User: The target is bacterial dihydrofolate reductase, the enzyme that regenerates tetrahydrofolate, and the binder is an antibody Fv.

Target sequence: MRKVIVQEFMTVDGFAAGKNDELDFMPASFSTDSENNIENNQLQLIETIDTMILGRATYTMFEAYWPNSDEPIAPGLNALKKYVVSERLEQAPWGNLEPVPIIKKDVVNEIKKLKMQAGKDIIIWGSLSLVQSLLNSDVIDEYQFIICPAVLSNGRKLFTDDSKLLKLHLLETKTFDDGHVLLSYTI

Starting heavy (HC) and light (LC) variable domains: VH: QVQLKESGPGLVAPSQSLSITCTVSGFDDPLLFIHWVRQPPGKGLEWLGIINIFGGTSYDSALMSRLSISKDNSKSQVFLKMNSLQSTDTAMYYCASLTSPGGERQDYWGQGTLVTVSA VL: DVLMTQTPLSLPVSLGDQASISCRSSQILKKKYGIYKLEWYLQKPGQSPKLLIYKATNRYSGVPDRFSGSGSGTDFTLKISGVEAEDLGVYYCFQTFRAPSTFGGGTQLEIK

Computed backbone of the complex, before any changes:
């Protein structure tokens, strides 16, 4: 069965965004002098997935950037099968490529249907509200946390105060030469 | 039509802080990609930093401890703050949009704002 | 950081001459299968910089055919065939391959 993987960037103290969705704890580029960097990690990740699911806010940022990007990951990312979760969007273009299907209702069931199909794994990037809505379902199989070398002290968390205890099993850790750390966990 | 305009303090005393606002008009989408570049009088261009569409930032290595770039997409504004000013920070300060929200190559520069650091 | 070294610092020319400006980077400006993140700008007196060339060889929209960019690895060249009066000013190379992005020191193109 295909895995649903959530990848989130967060601060050392567990914030995935500032109060107004600021992401200034992230660098402007993940490409570094060393080959041991997040860009190369993401290039490897792209080979293991074929589908991405985005919340509305993340879709807006990704669509504004990736269709015309000449970065090394762009061909693979643009080739992914795509879904956007939104009750309010009427259309979801993706540059000059096929429009992105919109999941408006029954998000958990729609993701379960995707998991039953043949294919590679499914990624959810960022999309805090979407991921939070899925936390009490059984659809998420893996968390990949990329810890940025920053402390924010206040902001938005992936796991809210009313989240139940969730015990995780470590799959992998990676350290990057720019000070980021990948923590991969399975349910 | 895309336009960028810097608004700065003009004259600033040493050891004080600099704040410059880059106001962007003519975009349909408030998401901003902004570079900051300065030019001391009679000298070359110096890159200061960037804020990308995702809000991520990077800075010149020598200045990073004194620099902060932030944005407010709802106002189409990007802010440069520099602390602990010295006379060597006297320069024309530019903001530039060099990548569109769609990732296309752009070349939009403000006219620049002169900041003079003097007692 | 990536150091960008431009030569010459000053390039006196007569109108109609060919001009050649060199930029050397301290690192290769692309990944193995990527594109070169090297740009050329012209700054005329009293003006903001204007993009001429991006990706080392691509002319930006509206830039005359007399401008051409070339190079690979760490060595890049801007050539101007038949210099015109509007071409006078300071030329900068600029890399965006590695943060912090860096400008070359500039080359003044001026009349003999």
């Amino acid at each position: 069965m295909r895995k649903v993987i959530v990848q989130e960037f967060m601060t050392v103290d567990g914030f995935a965004a500032g109060k107004n969705d600021e992401l200034d704890f992230m660098p402007a580029s993940f490409s570094t002098d060393s080959e041991n960097n997040i860009e190369n990690n993401q290039l490897q990740l792209i080979e293991t997935i074929d589908t991405m699911i985005l919340g509305r806010a993340t879709y807006t940022m990704f669509e504004a950037y990736w269709p015309n990007s000449d970065e090394p990951i762009a061909p693979g990312l643009n080739a992914l099968k795509k879904y956007v979760v939104s009750e309010r969007l009427e259309q979801a273009p993706w540059g000059n490529l096929e429009p992105v299907p919109i999941i408006k209702k029954d998000v958990v069931n729609e993701i379960k249907k995707l998991k039953m199909q043949a294919g590679k794994d499914i990624i959810i990037w960022g999309s805090l509200s979407l991921v939070q809505s899925l936390l009490n379902s059984d659809v998420i199989d893996e968390y990949q946390f990329i810890i940025c070398p920053a402390v924010l002290s206040n902001g938005r968390k992936l796991f809210t105060d009313d989240s139940k205890l969730l015990k995780l099993h470590l799959l992998e850790t990676k350290t990057f030469d720019d000070g980021h750390v990948l923590l991969s966990y399975t349910i | 039509q895309v336009q960028l305009k810097e608004s700065g303090p003009g004259l600033v005393a040493p050891s004080q802080s600099l704040s410059i606002t880059c106001t962007v008009s003519g975009f349909d989408d408030p998401l901003l990609f902004i570079h900051w570049v300065r030019q001391p009088p009679g000298k070359g261009l110096e890159w200061l930093g960037i804020i990308n569409i995702f809000g991520g930032t990077s800075y010149d290595s020598a200045l990073m401890s004194r620099l902060s770039i932030s944005k407010d997409n709802s106002k189409s504004q990007v802010f440069l703050k520099m602390n602990s000013l010295q006379s060597t920070d006297t320069a024309m300060y530019y903001c530039a949009s060099l990548t569109s929200p769609g990732g296309e190559r752009q070349d939009y520069w403000g006219q620049g704002t002169l900041v003079t650091v003097s007692a | 950081d990536v150091l960008m070294t431009q030569t010459p610092l000053s390039l006196p020319v007569s109108l109609g001459d060919q001009a050649s400006i060199s930029c050397r980077s301290s690192q290769i400006l692309k990944k193995k299968y990527g594109i070169y993140k090297l740009e050329w700008y012209l700054q005329k007196p009293g003006q903001s910089p204007k993009l001429l060339i991006y990706k080392a060889t691509n002319r930006y929209s509206g830039v005359p055919d007399r401008f051409s960019g070339s190079g690979s690895g760490t060595d890049f060249t801007l050539k101007i065939s038949g210099v015109e009066a509007e071409d006078l000013g300071v030329y900068y190379c600029f890399q965006t391959f590695r943060a912090p992005s860096t400008f070359g020191g500039g080359t003044q193109l001026e009349i003999k």

Where is the site?

Expert: It spans the target's loop residues from Leu23 to Asp33 and Asn68 to Pro72, plus helical Glu39, Leu43, Met61, Ala64 and Tyr65. Numbering is sequential along each chain; binder residues carry HC or LC, and the rest are the target's. All structures and binding outcomes here are computed, not measured. Each trial modifies the incumbent, the best design so far.

User: What happens to binding with HC L31I, HC S58A and LC R98K?

Expert: It likely drops sharply, and no reliable complex emerges. In the incumbent, HC Leu31 rests against Thr60, HC Ser58 hydrogen-bonds to Ala28's backbone, and LC Arg98 lies along Ser31 to Asp33, pairing with that aspartate. Alanine lacks serine's hydroxyl, but any of the substitutions could be responsible.

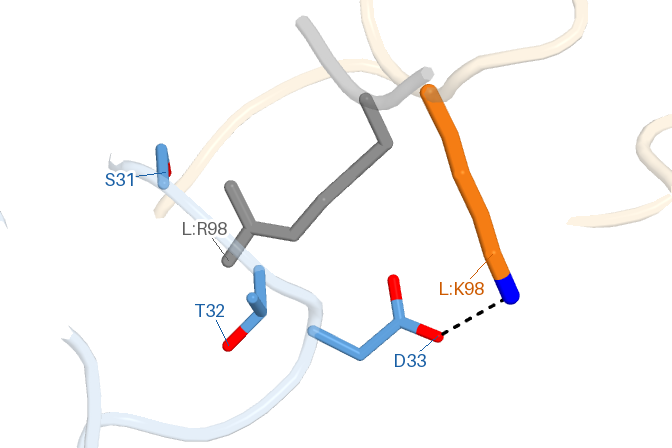
LC R98K beside Ser31, Thr32 and Asp33, with the old side chain gray, the new one orange and target residues blue. Only one of the repeated predictions is pictured each time, with dashes for its possible hydrogen bonds; the text follows the consensus of the predictions, so the two can differ.

User: Would HC F33N, G56S and E104D hurt binding?

Expert: Yes, they're predicted to hurt badly, leaving the pose uncertain. Only HC Gly56, in CDR-H2, brushes the target, at Leu23 and Met26 to Ala28. Serine might crowd that loop, though the contacts don't settle the cause.

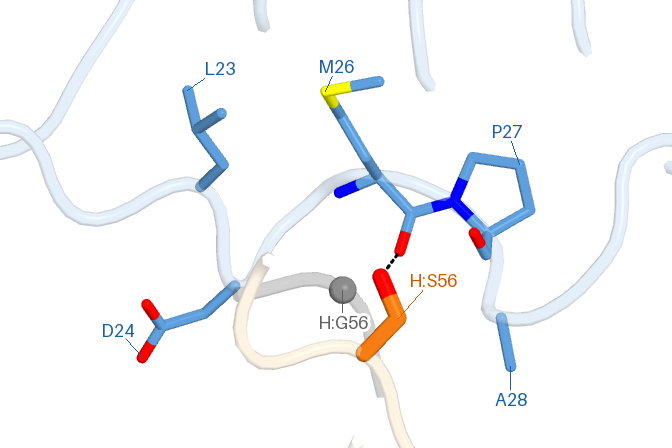
HC G56S near Leu23, Asp24 and Met26 to Ala28.

User: Is it true that HC F54Y, HC G55A and LC F97I would leave binding unaffected?

Expert: No, predicted binding collapses, with no dependable pose. HC Phe54 nestles against Met61, Phe62 and Tyr65, a hydrophobic patch where an added hydroxyl may be unwelcome. HC Gly55 grazes Leu23 and Asp24, while LC Phe97 makes no stable contact.

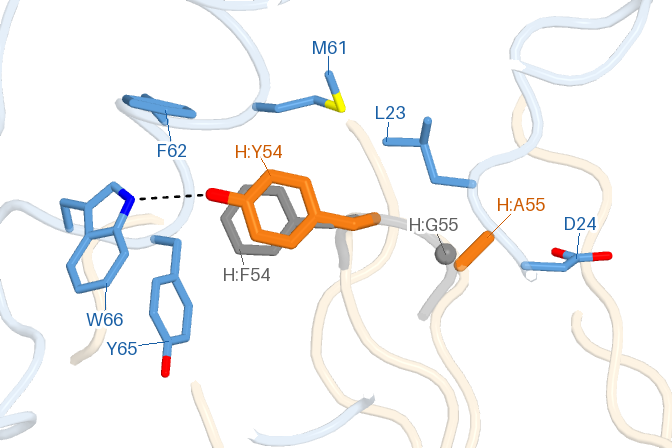
HC F54Y and G55A with Leu23, Asp24, Met61, Phe62 and Tyr65.

User: Does HC S58K improve affinity?

Expert: No, predicted affinity falls steeply, and the model cannot place the binder reliably. This lone substitution removes the hydroxyl that bonds to Ala28's backbone, suggesting that a short hydrogen-bonding side chain suits this spot.

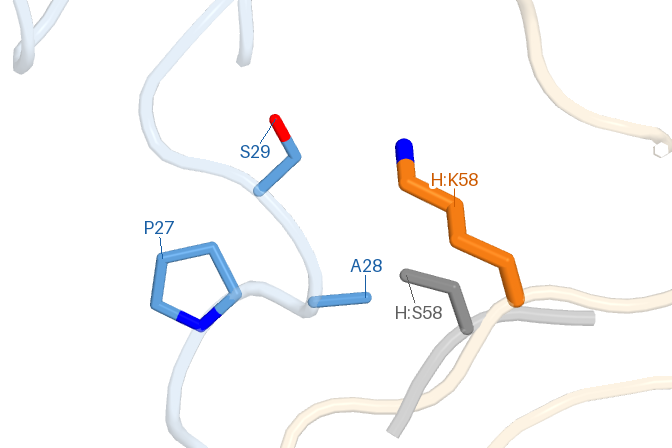
HC S58K beside Pro27, Ala28 and Ser29.

User: What's your verdict on HC G56H, LC K37R and LC F97I: help, hindrance or neither?

Expert: A predicted hindrance. HC His56 leans on Ala28, while LC Arg37 and LC Ile97 meet Asn68, where their predecessors touch the target lightly at most. But the binder sits differently, so these contacts belong to another, apparently poorer arrangement.

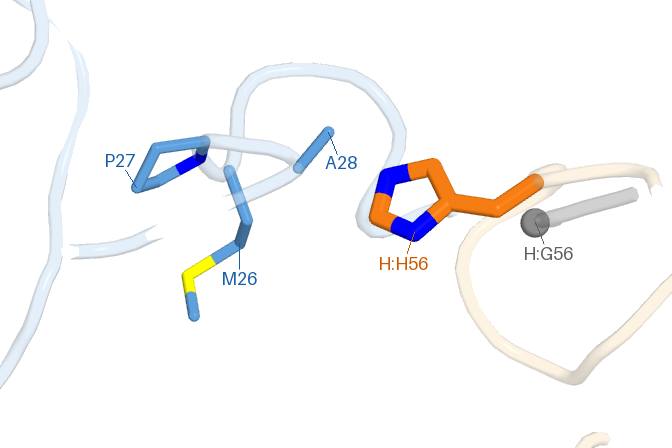
HC G56H near Met26, Pro27 and Ala28, with the old binder overlaid on the new pose.

User: In which direction does HC G55Y push binding?

Expert: Far downward in the prediction, with no trustworthy pose. Although HC Gly55 only skims Leu23 and Asp24, replacing it is enough. Glycine's small size or backbone freedom probably lets CDR-H2 fit here.

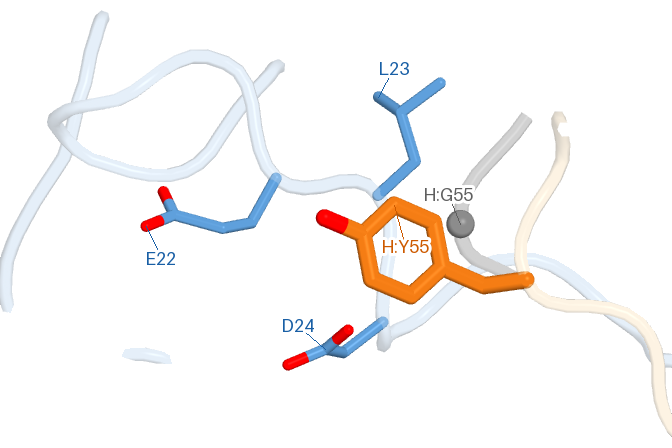
HC G55Y beside Glu22, Leu23 and Asp24.

User: What happens with HC T57S, HC G102E, LC K37E and LC F97L?

Expert: Binding likely plunges, and the pose is unresolved. HC Thr57 hydrogen-bonds to the backbones of Asp24, Met26 and Ala28, and HC Gly102 to Ala64 and Asn68. LC Glu37 would bring negative charge near Asp70 and Glu71, so repulsion is one possible cause.

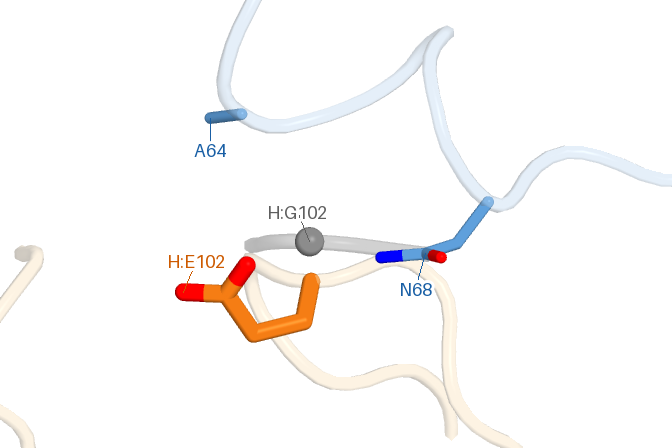
HC G102E near Ala64 and Asn68, overlaid on the earlier pose.

User: Would LC Y33N hurt?

Expert: No, it should actually help, and it becomes the incumbent. LC Tyr33, in CDR-L1, has no lasting contact, whereas asparagine hydrogen-bonds to Asp70's backbone and rests on Pro72. The compact amide seems to fit this loop better. Elsewhere, LC Lys31 gains a hydrogen bond to Ser31, LC Lys32 pairs with Glu35, and HC Pro101 meets Ala64.

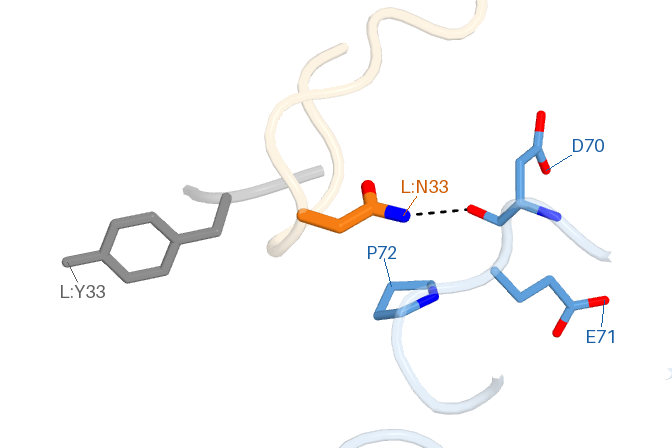
LC Y33N beside Asp70, Glu71 and Pro72.

User: Is it true that HC G55H, G102W and E104H would make no difference?

Expert: No, binding is expected to drop heavily, without a credible pose. Rings replace HC Gly55 and HC Gly102, the latter backbone-bonded to Ala64 and Ser69. Crowding is plausible, and losing HC Gly55 may suffice.

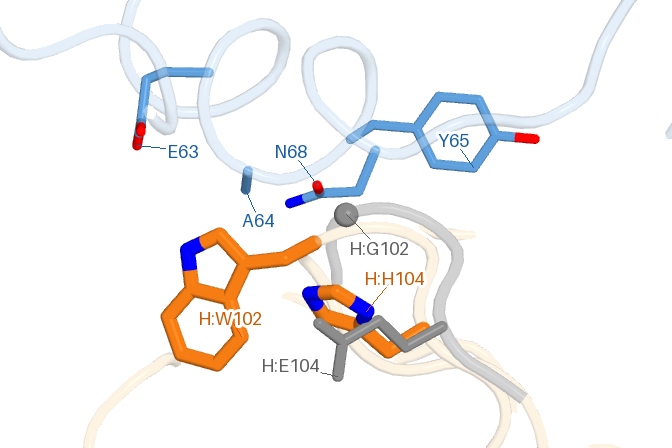
HC G102W and E104H near Glu63, Ala64, Tyr65 and Asn68.

User: Do HC N52Y, G55Q and G56E improve affinity?

Expert: No, modelled affinity is far lower, and the placement uncertain. HC Asn52's amide, bonded to Ala28's backbone, disappears along with both glycines. Together, the larger residues may keep CDR-H2 from lying against the target loop.

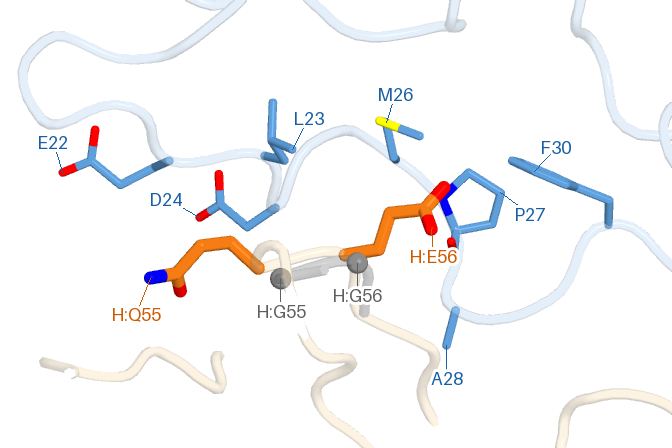
HC G55Q and G56E along Glu22 to Phe30, overlaid on the earlier pose.

User: Your verdict on HC G102K, LC K32S and LC S101F?

Expert: A predicted help, and all three join the incumbent. HC Lys102, in CDR-H3, trades glycine's backbone bonds with Ala64 and Ser69 for a salt bridge to Glu63 and a backbone bond to Asn68. LC Ser32 gives up the Glu35 pairing, LC Phe101 makes no stable contact, and HC Pro101 and LC Arg98 loosen. The new charge pair may contribute, but its effect isn't isolated.

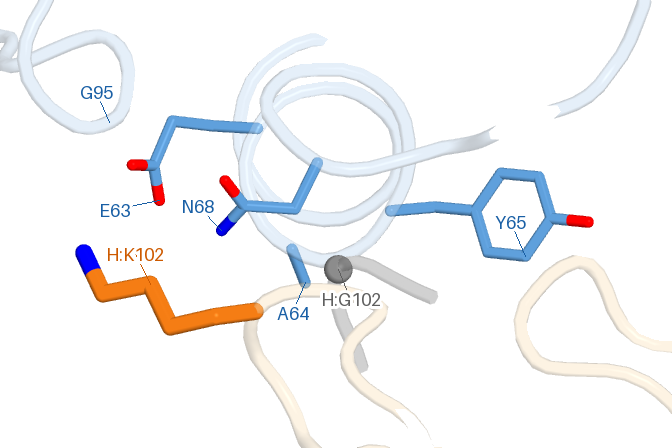
HC G102K with Glu63, Ala64, Tyr65 and Asn68.

User: Which way do HC G55P, HC G56R and LC S32A push binding?

Expert: Steeply downward, by prediction, with no settled pose. HC Gly55 now forms a backbone hydrogen bond with Asp24. Proline restricts the backbone and lacks an amide hydrogen, so it could disrupt that fit, while arginine adds bulk next door.

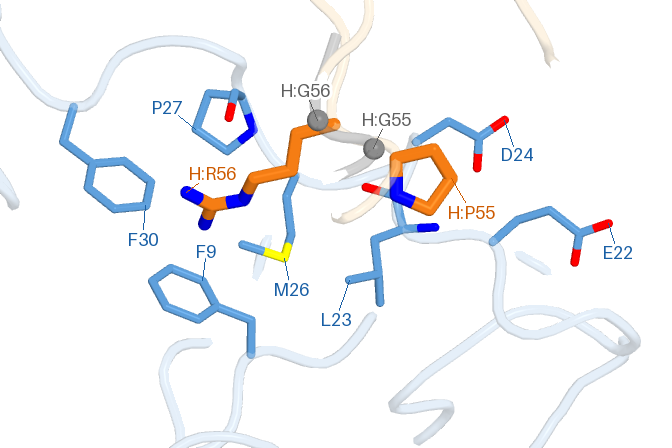
HC G55P and G56R near Leu23, Asp24, Met26 and Pro27, overlaid on the earlier pose.

User: What happens in the HC P101G variant?

Expert: Binding likely stays put, so the incumbent stands. Either residue only grazes Ala64 and Tyr65, suggesting that the proline ring contributes little. LC Arg98 regains a bond to Thr32's backbone without evident benefit.

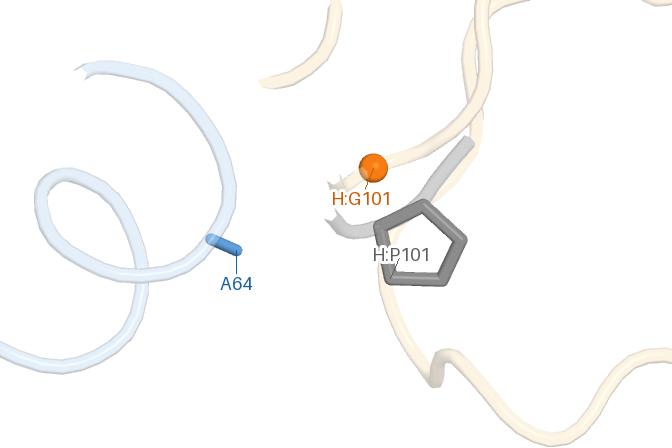
HC P101G beside Ala64.

User: Would HC F54R, HC T99S, HC K102M and LC N33F hurt?

Expert: Yes, severely in the prediction, and no convincing complex forms. Arginine puts charge where HC Phe54 contacts Met61, Phe62, Tyr65 and Trp66. Methionine cannot pair with Glu63, and phenylalanine lacks the amide that bonds to Asp70. Any of these could matter.

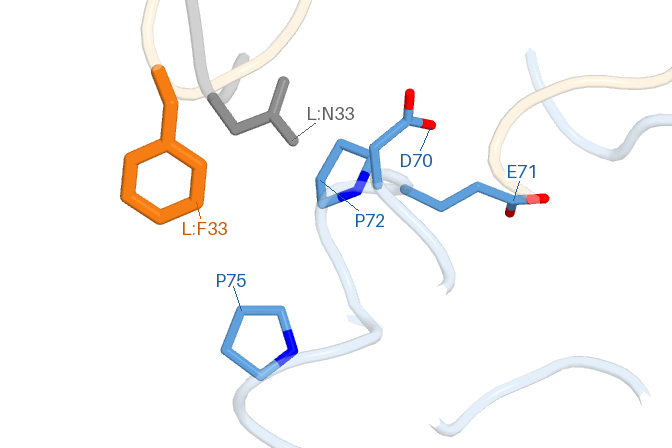
LC N33F near Asp70, Glu71 and Pro72, overlaid on the earlier pose.

User: Is it true that HC F54V, HC G56W and LC N33F would leave binding unchanged?

Expert: No, computed binding falls a long way, with no reliable pose. Valine may underfill HC Phe54's hydrophobic patch, tryptophan may crowd the loop around Met26, and LC Asn33's amide is again removed.

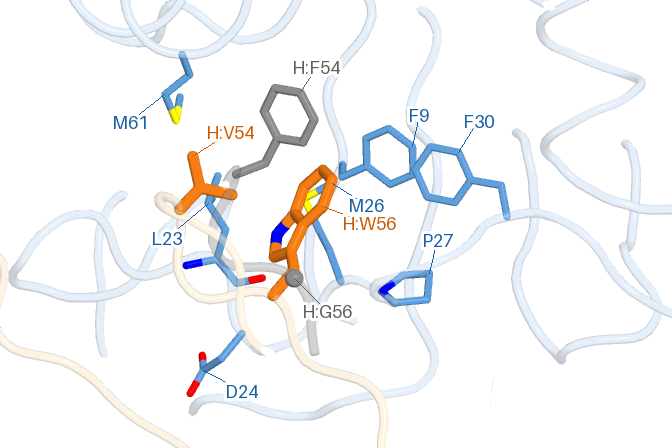
HC F54V and G56W near Leu23, Met26, Pro27 and Met61, overlaid on the earlier pose.

User: Do HC G56N, HC T57K and LC R98K improve affinity?

Expert: No, predicted affinity drops greatly. HC Asn56 bonds to Leu23's backbone, HC Lys57 forms a salt bridge with Asp24, and LC Lys98 forms one with Asp33. However, the bonds from HC Thr57 and HC Gly55 to Asp24's backbone vanish. That close fit may matter more than added charge pairs.

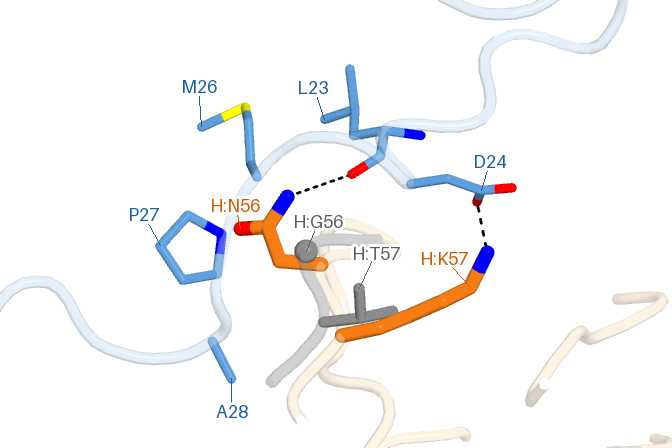
HC G56N and T57K along Leu23, Asp24 and Met26 to Ala28.

User: And your verdict on HC I50L, HC N52V, HC T99M and LC R98G?

Expert: A predicted help, making a new incumbent. HC Leu50 and HC Val52 both press on Ala28, a natural partner for nonpolar side chains, though HC Asn52's hydrogen bond goes. HC Met99 has no stable contact, and HC Ile53 leaves Ala64 and Tyr65. LC Gly98 sheds arginine's packing on Thr32 and Asp33, perhaps making room: LC Asp1's backbone now bonds to Asp33, despite their like charges. HC Ser58 also reaches Ser29. No single substitution can take the credit.

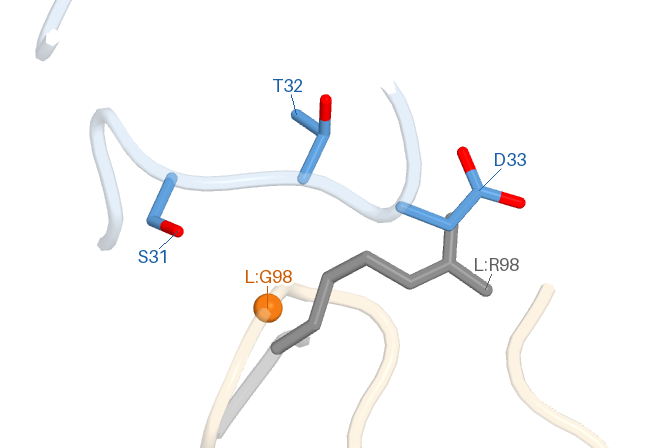
LC R98G beside Ser31, Thr32 and Asp33.

User: Which design is best overall?

Expert: This last incumbent, predicted to bind far better than the start, with a confidently modelled interface. It carries HC I50L, N52V, T99M and G102K, plus LC K32S, Y33N, R98G and S101F.

Final sequences: VH: QVQLKESGPGLVAPSQSLSITCTVSGFDDPLLFIHWVRQPPGKGLEWLGLIVIFGGTSYDSALMSRLSISKDNSKSQVFLKMNSLQSTDTAMYYCASLMSPKGERQDYWGQGTLVTVSA VL: DVLMTQTPLSLPVSLGDQASISCRSSQILKKSNGIYKLEWYLQKPGQSPKLLIYKATNRYSGVPDRFSGSGSGTDFTLKISGVEAEDLGVYYCFQTFGAPFTFGGGTQLEIK

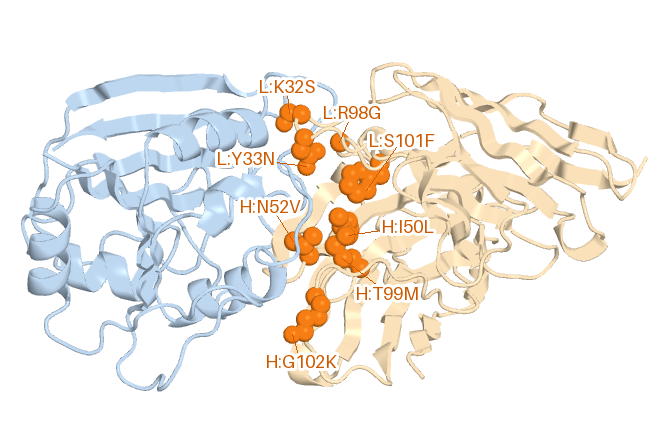
The final complex, with the target pale blue, the binder pale orange and side chains that differ from the start as orange spheres.

User: What does this target want from a binder?

Expert: The predictions favor a CDR-H2 lying close along Asp24 to Ser29, with glycine at HC 55 and small hydroxyl side chains at HC Thr57 and Ser58 bonding to the target's backbone. Nonpolar contacts complete the fit: HC Leu50 and Val52 on Ala28, HC Phe54 against Leu23, Met26 and Met61, and HC Phe33 on Tyr65.

They also favor a compact amide at LC 33, bonding to Asp70's backbone. LC Lys31, Lys37 and Lys55 complement Glu39, Glu71 and Asp70, respectively, while the CDR-L3 backbone bonds to Ser31. HC Lys102 keeps its backbone bond to Asn68, though its Glu63 salt bridge doesn't persist.

The clearest things to avoid are bulk at HC 55 and lysine at HC 58. Replacing HC Phe54 or Gly56 also always accompanies weaker predicted binding, though only in combined substitutions. Extra salt bridges appear a poor trade for CDR-H2's backbone hydrogen bonds.